Interviewer: What gives this binding site its character?

Designer: An arginine on a strand near the end of the target chain. It sits among acids and another arginine, so a binder meets both charges within a few residues. The target is an antibiotic biosynthesis monooxygenase from Terriglobia, and the binder is a nanobody.

Target sequence: MIVLKVDMVVKPGTEEKCREYIHILQENSRQEPGCMLYIGHQSTEDSRKFMFYEQYRDHAALEAHRNAPYFQQYVNAGLDTIMEERSRDLYRAVE

Starting binder sequence: QVQLVETGGGLVQAGGSLRLSCAASGNISDFERLGWYRQAPGKQRELVAAIQSGGRLIYADSVQGRFTISRDNAKNAVYLQMNSLTPEDTAVYFCNAQAREPGDPGRVKFYWGQGTQVTVSS

Interviewer: Where does the starting binder touch it?

Designer: That arginine is the target's R86. Binder E32, in CDR1, forms salt bridges with the target's R86 and R88. Binder F110, in CDR3, lies against the target's D80, M83, E84, E85 and R86. Numbers simply count along each chain. Both the complexes and the binding outcomes are computed, not measured, so whether any variant truly binds is unknown. Each variant is compared with the incumbent, the best design so far.

Interviewer: Would Y59G together with G106S help or hurt the interaction with the target? Y59, in CDR2, has no steady contact, while G106, in CDR3, bonds backbone to backbone with the target's R88.

Designer: Help, by prediction, and the variant becomes the incumbent. S106 keeps the backbone bond to R88, and G59 touches nothing steadily. The listed contacts don't explain the gain, and the two mutations can't be credited separately.

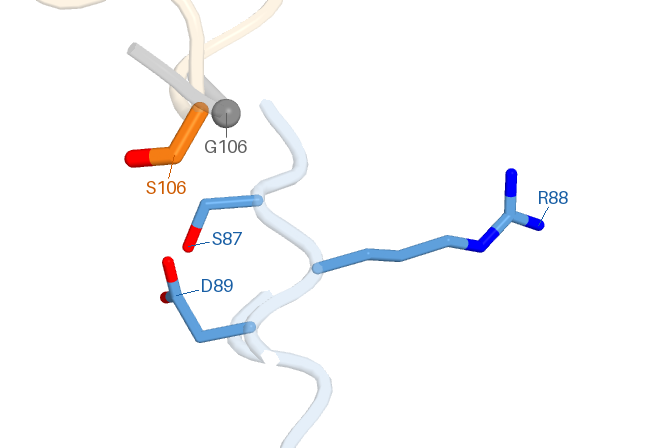
G106S beside the target's S87, R88 and D89, with the old side chain in gray, the new one in orange and the target in blue. These views use one predicted model apiece and draw its polar contacts as dashes; the text counts only contacts that most of the models share.

Interviewer: I wonder if you could help me understand the effect of R100W, P105R and K109N on how well the binder recognises the target. All three are in CDR3, but only K109 has a partner: it rests against the target's E85 and forms a salt bridge with it.

Designer: Recognition is predicted to suffer, so the incumbent stays. N109 only brushes the target's E84 and E85, while W100 and R105 find no steady partner. R107 does gain a contact with the target's S87. Losing a positive charge beside an acid probably contributes, though the other two mutations may matter too.

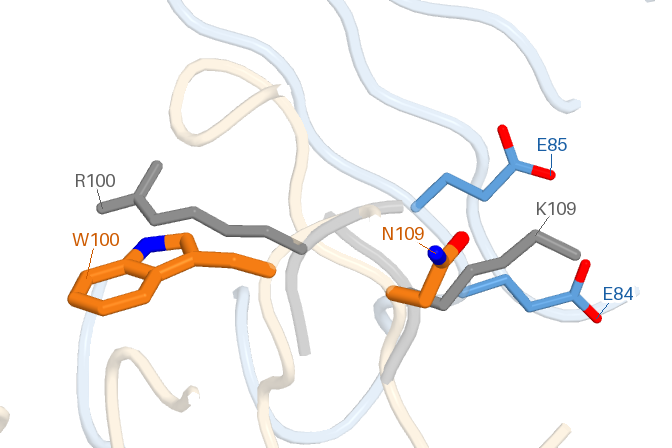
K109N and R100W, with the target's E84 and E85.

Interviewer: True or false: D104N, P105R and V108Q make the binder a weaker binder of the target. In CDR3, D104 and P105 have no steady contacts, and V108 bonds through its backbone to the backbone of the target's R86.

Designer: True, it is expected to become weaker, and the incumbent holds. Q108 keeps that backbone bond and adds side-chain contact with R86. S106 also gains a hydrogen bond to the target's D89, and R107 touches S87. Against that, E32 loses its salt bridge with R86. That loss may be part of the cost, but the trio can't be untangled.

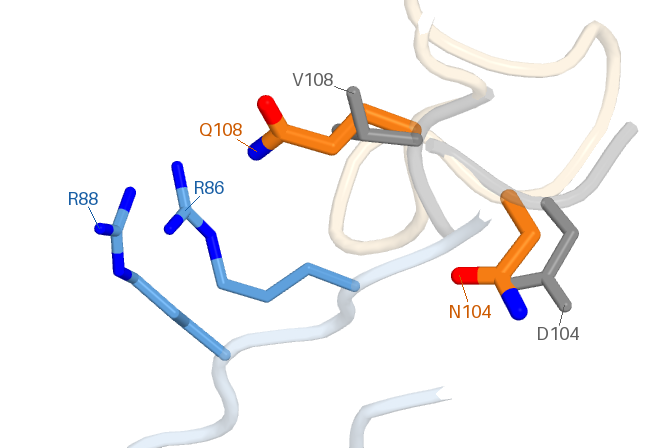
V108Q and D104N near the target's R86 and R88.

Interviewer: Does V108Q with K109N weaken the interaction between the binder and the target? V108 has its backbone bond to R86, and K109 its salt bridge with E85.

Designer: Yes, the prediction is much weaker binding, and the incumbent remains. The model can't place this variant reliably, so there are no new contacts to interpret. Trading a greasy side chain for a polar one and dropping a positive charge may both hurt, but neither is tested alone.

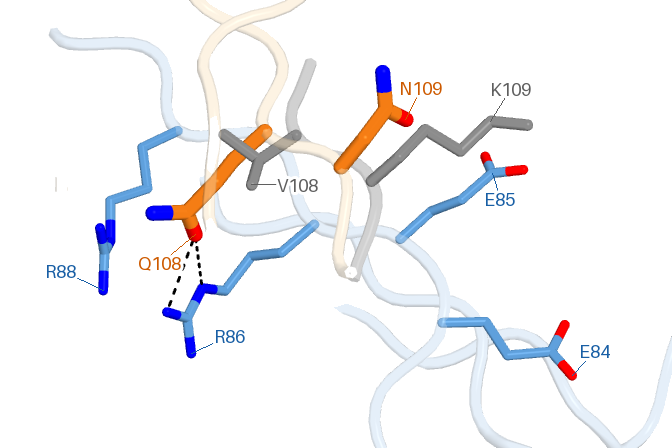
V108Q and K109N alongside the target's E84, E85, R86 and R88.

Interviewer: Give me a call on R33T, I58L and S106T: keep, cut, or indifferent? R33, in CDR1, hydrogen-bonds to the target's N76 and forms a salt bridge with D80. I58, in CDR2, just grazes N76, and S106 has the backbone bond to R88.

Designer: Keep; binding is predicted to improve, and this is the new incumbent. T33 has no steady contact, so a salt bridge is gone. In exchange, L58 lies against the target's Q72 and N76, and T106 keeps its backbone bond while its side chain reaches D89. Nearby, L47 now touches the target's A77, and G59's backbone bonds to Q72. The added contacts may outweigh the lost charge pair, but the credit is shared.

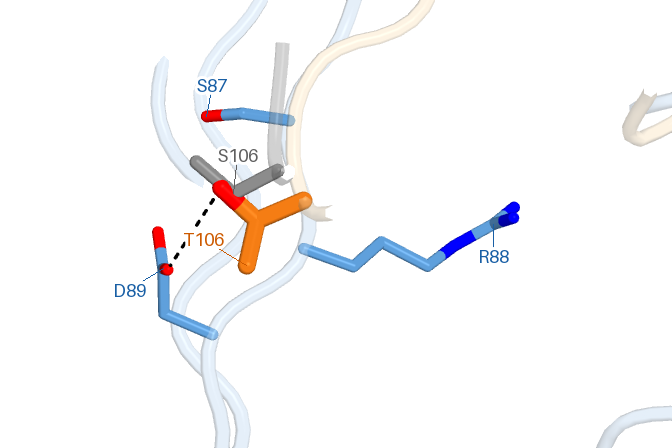
S106T facing the target's S87, R88 and D89.

Interviewer: Would E32Q, R56D and G59H help or hurt the interaction with the target? E32 bridges R86 and R88. R56, in CDR2, hydrogen-bonds to the target's N67 and to the backbone of R66. G59 bonds to Q72 through its backbone.

Designer: Hurt, and badly, by prediction; the incumbent is unchanged. Q32 keeps only a hydrogen bond to R88, and D56 has no steady contact. H59 retains the backbone bond. Removing the negative charge that faces two arginines is a plausible part of the loss, alongside the lost R56 contacts.

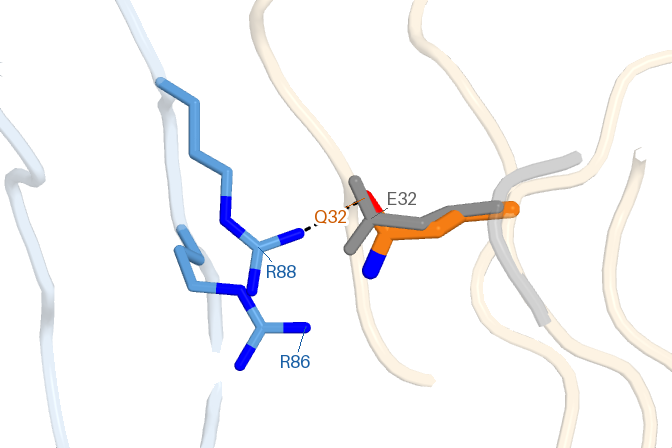
E32Q opposite the target's R86 and R88.

Interviewer: I wonder if you could help me understand the effect of L58I with D104N on how well the binder recognises the target. L58 lies against Q72 and N76, and D104 has no steady contact.

Designer: Recognition looks essentially the same in the predictions, so the incumbent isn't replaced. I58 still touches N76 but not Q72, and N104 remains without a partner. Leucine and isoleucine are similar in size and greasiness, which fits a flat result.

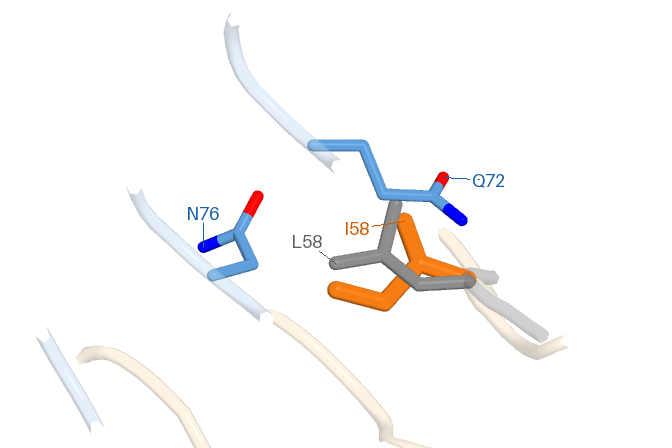
L58I beside the target's Q72 and N76.

Interviewer: True or false: P105R, T106S and V108Q make the binder a weaker binder of the target. P105 is unpartnered, T106 bonds to R88 and D89, and V108 has its backbone bond to R86.

Designer: True, and the predicted drop is large; the incumbent stands. S106 keeps both hydrogen bonds but not the broader contact with D89. Q108 adds a side-chain hydrogen bond to R86, yet E32 loses its salt bridge there. As with the earlier variant carrying V108Q, a new polar contact with R86 comes with the loss of a charge pair, though that can't be pinned on one mutation.

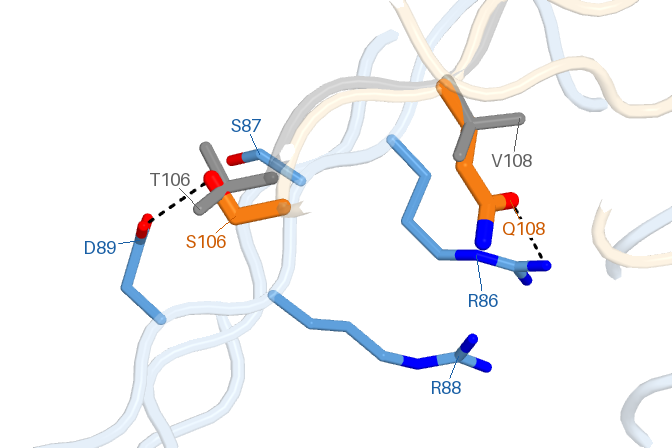
T106S and V108Q near the target's R86, S87, R88 and D89.

Interviewer: Does the set E32P, L58I and F110P weaken the interaction between the binder and the target? E32 holds the two arginines, L58 touches Q72 and N76, and F110 covers D80 through R86 while bonding to E84 through its backbone.

Designer: Yes, much weaker binding is predicted, and the incumbent stays. The modelled placement is unreliable, so no new contacts can be read. Proline can supply neither E32's charge nor F110's aromatic ring, a likely reason for the collapse.

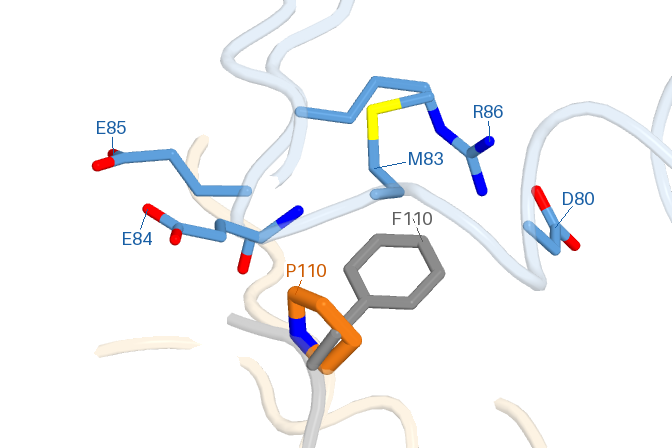
F110P laid onto the earlier design's pose, with the target's D80, M83, E84, E85 and R86.

Interviewer: Give me a call on A99L with T106N: keep, cut, or indifferent? A99, in CDR3, has no steady contact, while T106 bonds to R88 and D89.

Designer: Keep; binding is predicted to improve, and the incumbent changes again. N106 preserves the backbone bond to R88 and the hydrogen bond to D89, and its side chain now rests against R88. L99 makes no steady contact. A polar side chain suits these charged neighbours, but A99L may contribute in ways the contacts don't show.

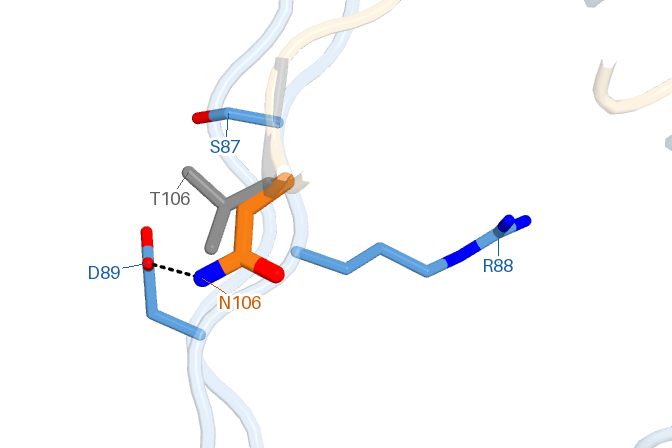
T106N with the target's S87, R88 and D89.

Interviewer: Would L58S with Q98W help or hurt the interaction with the target? L58 touches Q72 and N76, while Q98, in CDR3, hydrogen-bonds to D80 and R86.

Designer: Hurt, severely, in the predictions; the incumbent remains. S58 loses steady contact, and W98 lies against D80 and R86 without the hydrogen bonds. V108 gains contact with R86, but Y37, L47 and R56 lose contacts with N76, A77 and N67. Swapping a polar side chain for a bulky aromatic one between charged residues is a plausible cost, as is losing leucine.

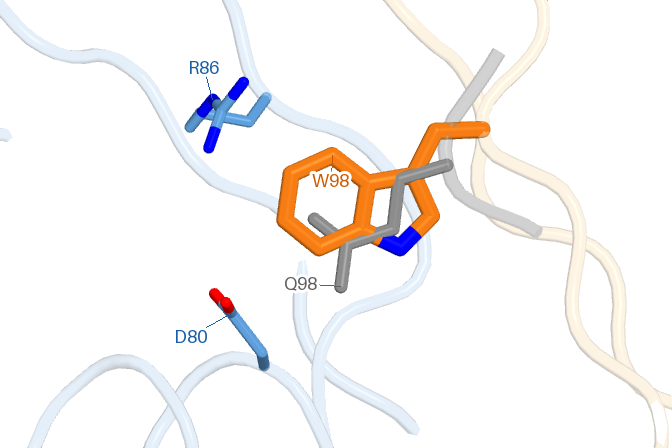
Q98W between the target's D80 and R86.

Interviewer: I wonder if you could help me understand the effect of Q52S, N106F and F110Y on how well the binder recognises the target. Q52, in CDR2, grazes N76, N106 bonds to R88 and D89, and F110 covers D80 to R86.

Designer: Recognition is expected to suffer greatly, so the incumbent is kept. Y110 retains F110's contacts and adds hydrogen bonds to D80 and R86. F106, however, loses its hydrogen bonds and only skims the strand, and S52 touches nothing steadily. Losing asparagine's polar group is the clearer suspect, though F110Y isn't cleared.

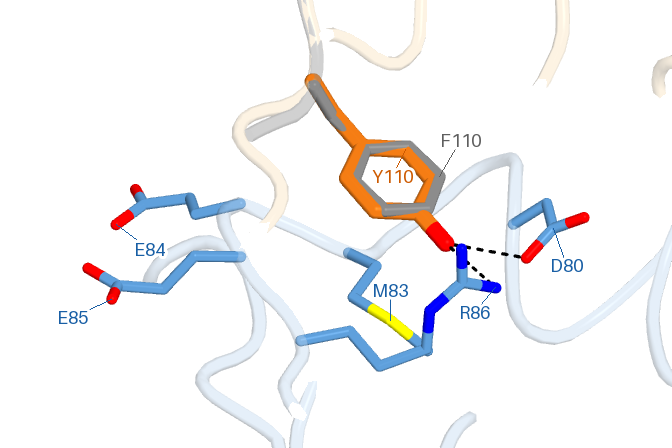
F110Y against the target's D80, M83, E84, E85 and R86.

Interviewer: True or false: G59D with F110W makes the binder a weaker binder of the target. G59 has its backbone bond to Q72, and F110 its broad contact.

Designer: True, far weaker by prediction, and the incumbent holds. W110 keeps the contacts and adds a hydrogen bond to the backbone of D80. But D59 merely skims Q72, and Q98 loses its bond to R86. Tryptophan's extra size may disturb its surroundings; the contacts alone don't settle it.

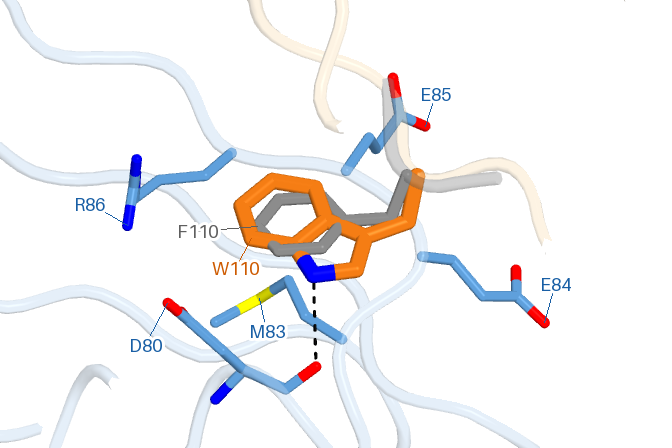
F110W with the target's D80, M83, E84, E85 and R86.

Interviewer: Does E32S with V108G weaken the interaction between the binder and the target? E32 bridges R86 and R88, and V108 bonds to R86 through its backbone.

Designer: Yes, the predicted weakening is large, and the incumbent stays. S32 has no steady contact, whereas G108 keeps the backbone bond. Losing the negative charge opposite two arginines is the likelier reason, but V108G could add to it.

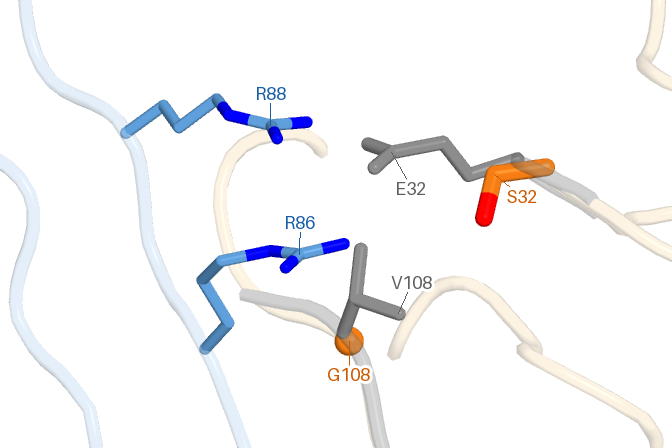
V108G and E32S by the target's R86 and R88.

Interviewer: Give me a call on R107E with K109N: keep, cut, or indifferent? R107, in CDR3, forms a salt bridge with E85, and K109 rests against the same residue.

Designer: Cut; binding is predicted to worsen, leaving the incumbent in place. E107 puts a like charge close to E85, and N109 only skims E84 and E85. Repulsion where there was attraction is the likely reason.

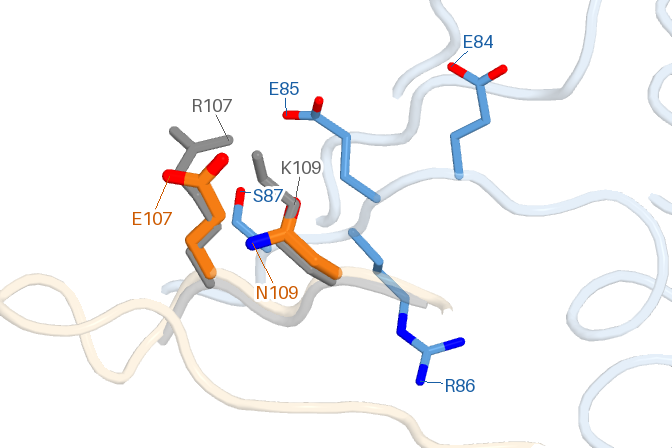
R107E and K109N, with the target's E84, E85, R86 and S87.

Interviewer: Would R56G with V108P help or hurt the interaction with the target? R56 hydrogen-bonds to N67, and V108 has its backbone bond to R86.

Designer: Hurt, heavily, by prediction; the incumbent is retained. The modelled pose can't be trusted, so the new contacts are unknown. Proline lacks the backbone N–H of other residues, which may disrupt the strand-facing loop, while glycine removes R56's side chain.

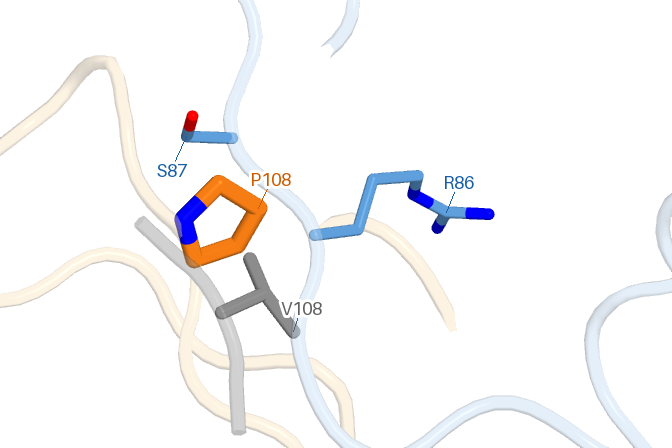
V108P near the target's R86 and S87.

Interviewer: I wonder if you could help me understand the effect of Q52R, N106L and R107G on how well the binder recognises the target. Q52 grazes N76, N106 bonds to R88 and D89, and R107 pairs with E85.

Designer: Recognition is predicted to suffer badly, and the incumbent stays. R52 gains a hydrogen bond to the backbone of R66, but L106 just skims R88 and G107 has no steady contact. G59's bond to Q72 disappears too. Losing polar and charged partners on the strand probably outweighs the one gain.

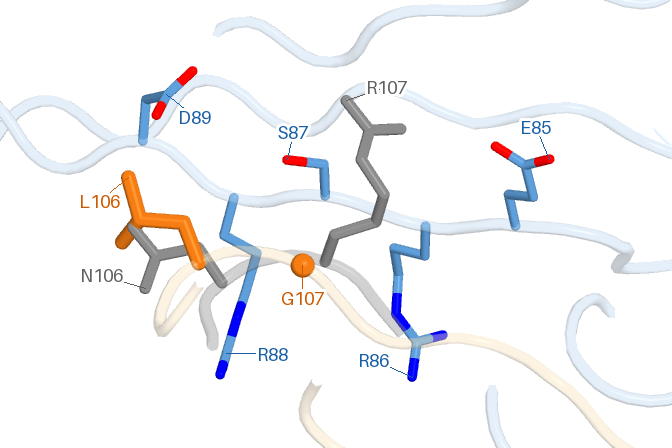
N106L and R107G along the target's E85, R86, S87, R88 and D89.

Interviewer: True or false: Q98Y with F110I makes the binder a weaker binder of the target. Q98 bonds to D80 and R86, and F110 has its broad contact.

Designer: True, much weaker in the predictions, so the incumbent survives. Y98 keeps D80 but not R86, and I110 touches only D80 and M83, though its backbone bond to E84 remains. A smaller, non-aromatic side chain covers less, a probable part of the loss.

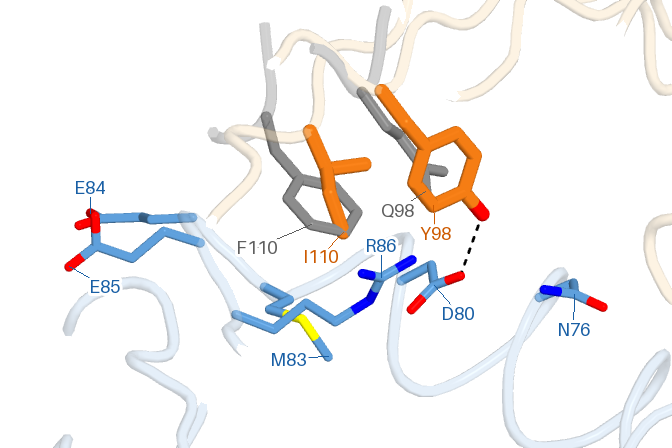
F110I and Q98Y with the target's N76, D80, M83, E84, E85 and R86.

Interviewer: Which design finishes on top?

Designer: The variant that brought in A99L and T106N. Relative to the start it carries R33T, I58L, Y59G, A99L and G106N, and it is predicted to bind far better.

Final binder sequence: QVQLVETGGGLVQAGGSLRLSCAASGNISDFETLGWYRQAPGKQRELVAAIQSGGRLLGADSVQGRFTISRDNAKNAVYLQMNSLTPEDTAVYFCNAQLREPGDPNRVKFYWGQGTQVTVSS

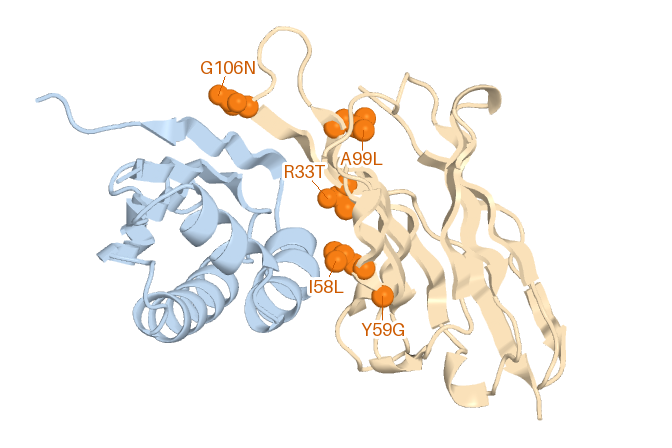
The whole final complex, with the target in pale blue, the binder in pale orange and the side chains that differ from the start as orange spheres.

Interviewer: So what does this target want from a binder?

Designer: The predictions favor matching its charges. Keep a negative side chain at binder position 32 for the target's R86 and R88, and positive ones at 107 and 109 near E85. Position 106 favors a small polar residue, with asparagine in the best design; large greasy ones appear only in losing variants. Phenylalanine at 110 looks best kept: isoleucine, proline, tyrosine and tryptophan all sit in much weaker variants, even when contacts survive. Glutamine at 98 and valine at 108 also look worth keeping, as does arginine at 56. At 58, leucine and isoleucine look interchangeable, while serine appears in a poor variant. Glycine at 59 is the safer choice. Most of these mutations came in combinations, so treat each preference as a lead, not a proven rule.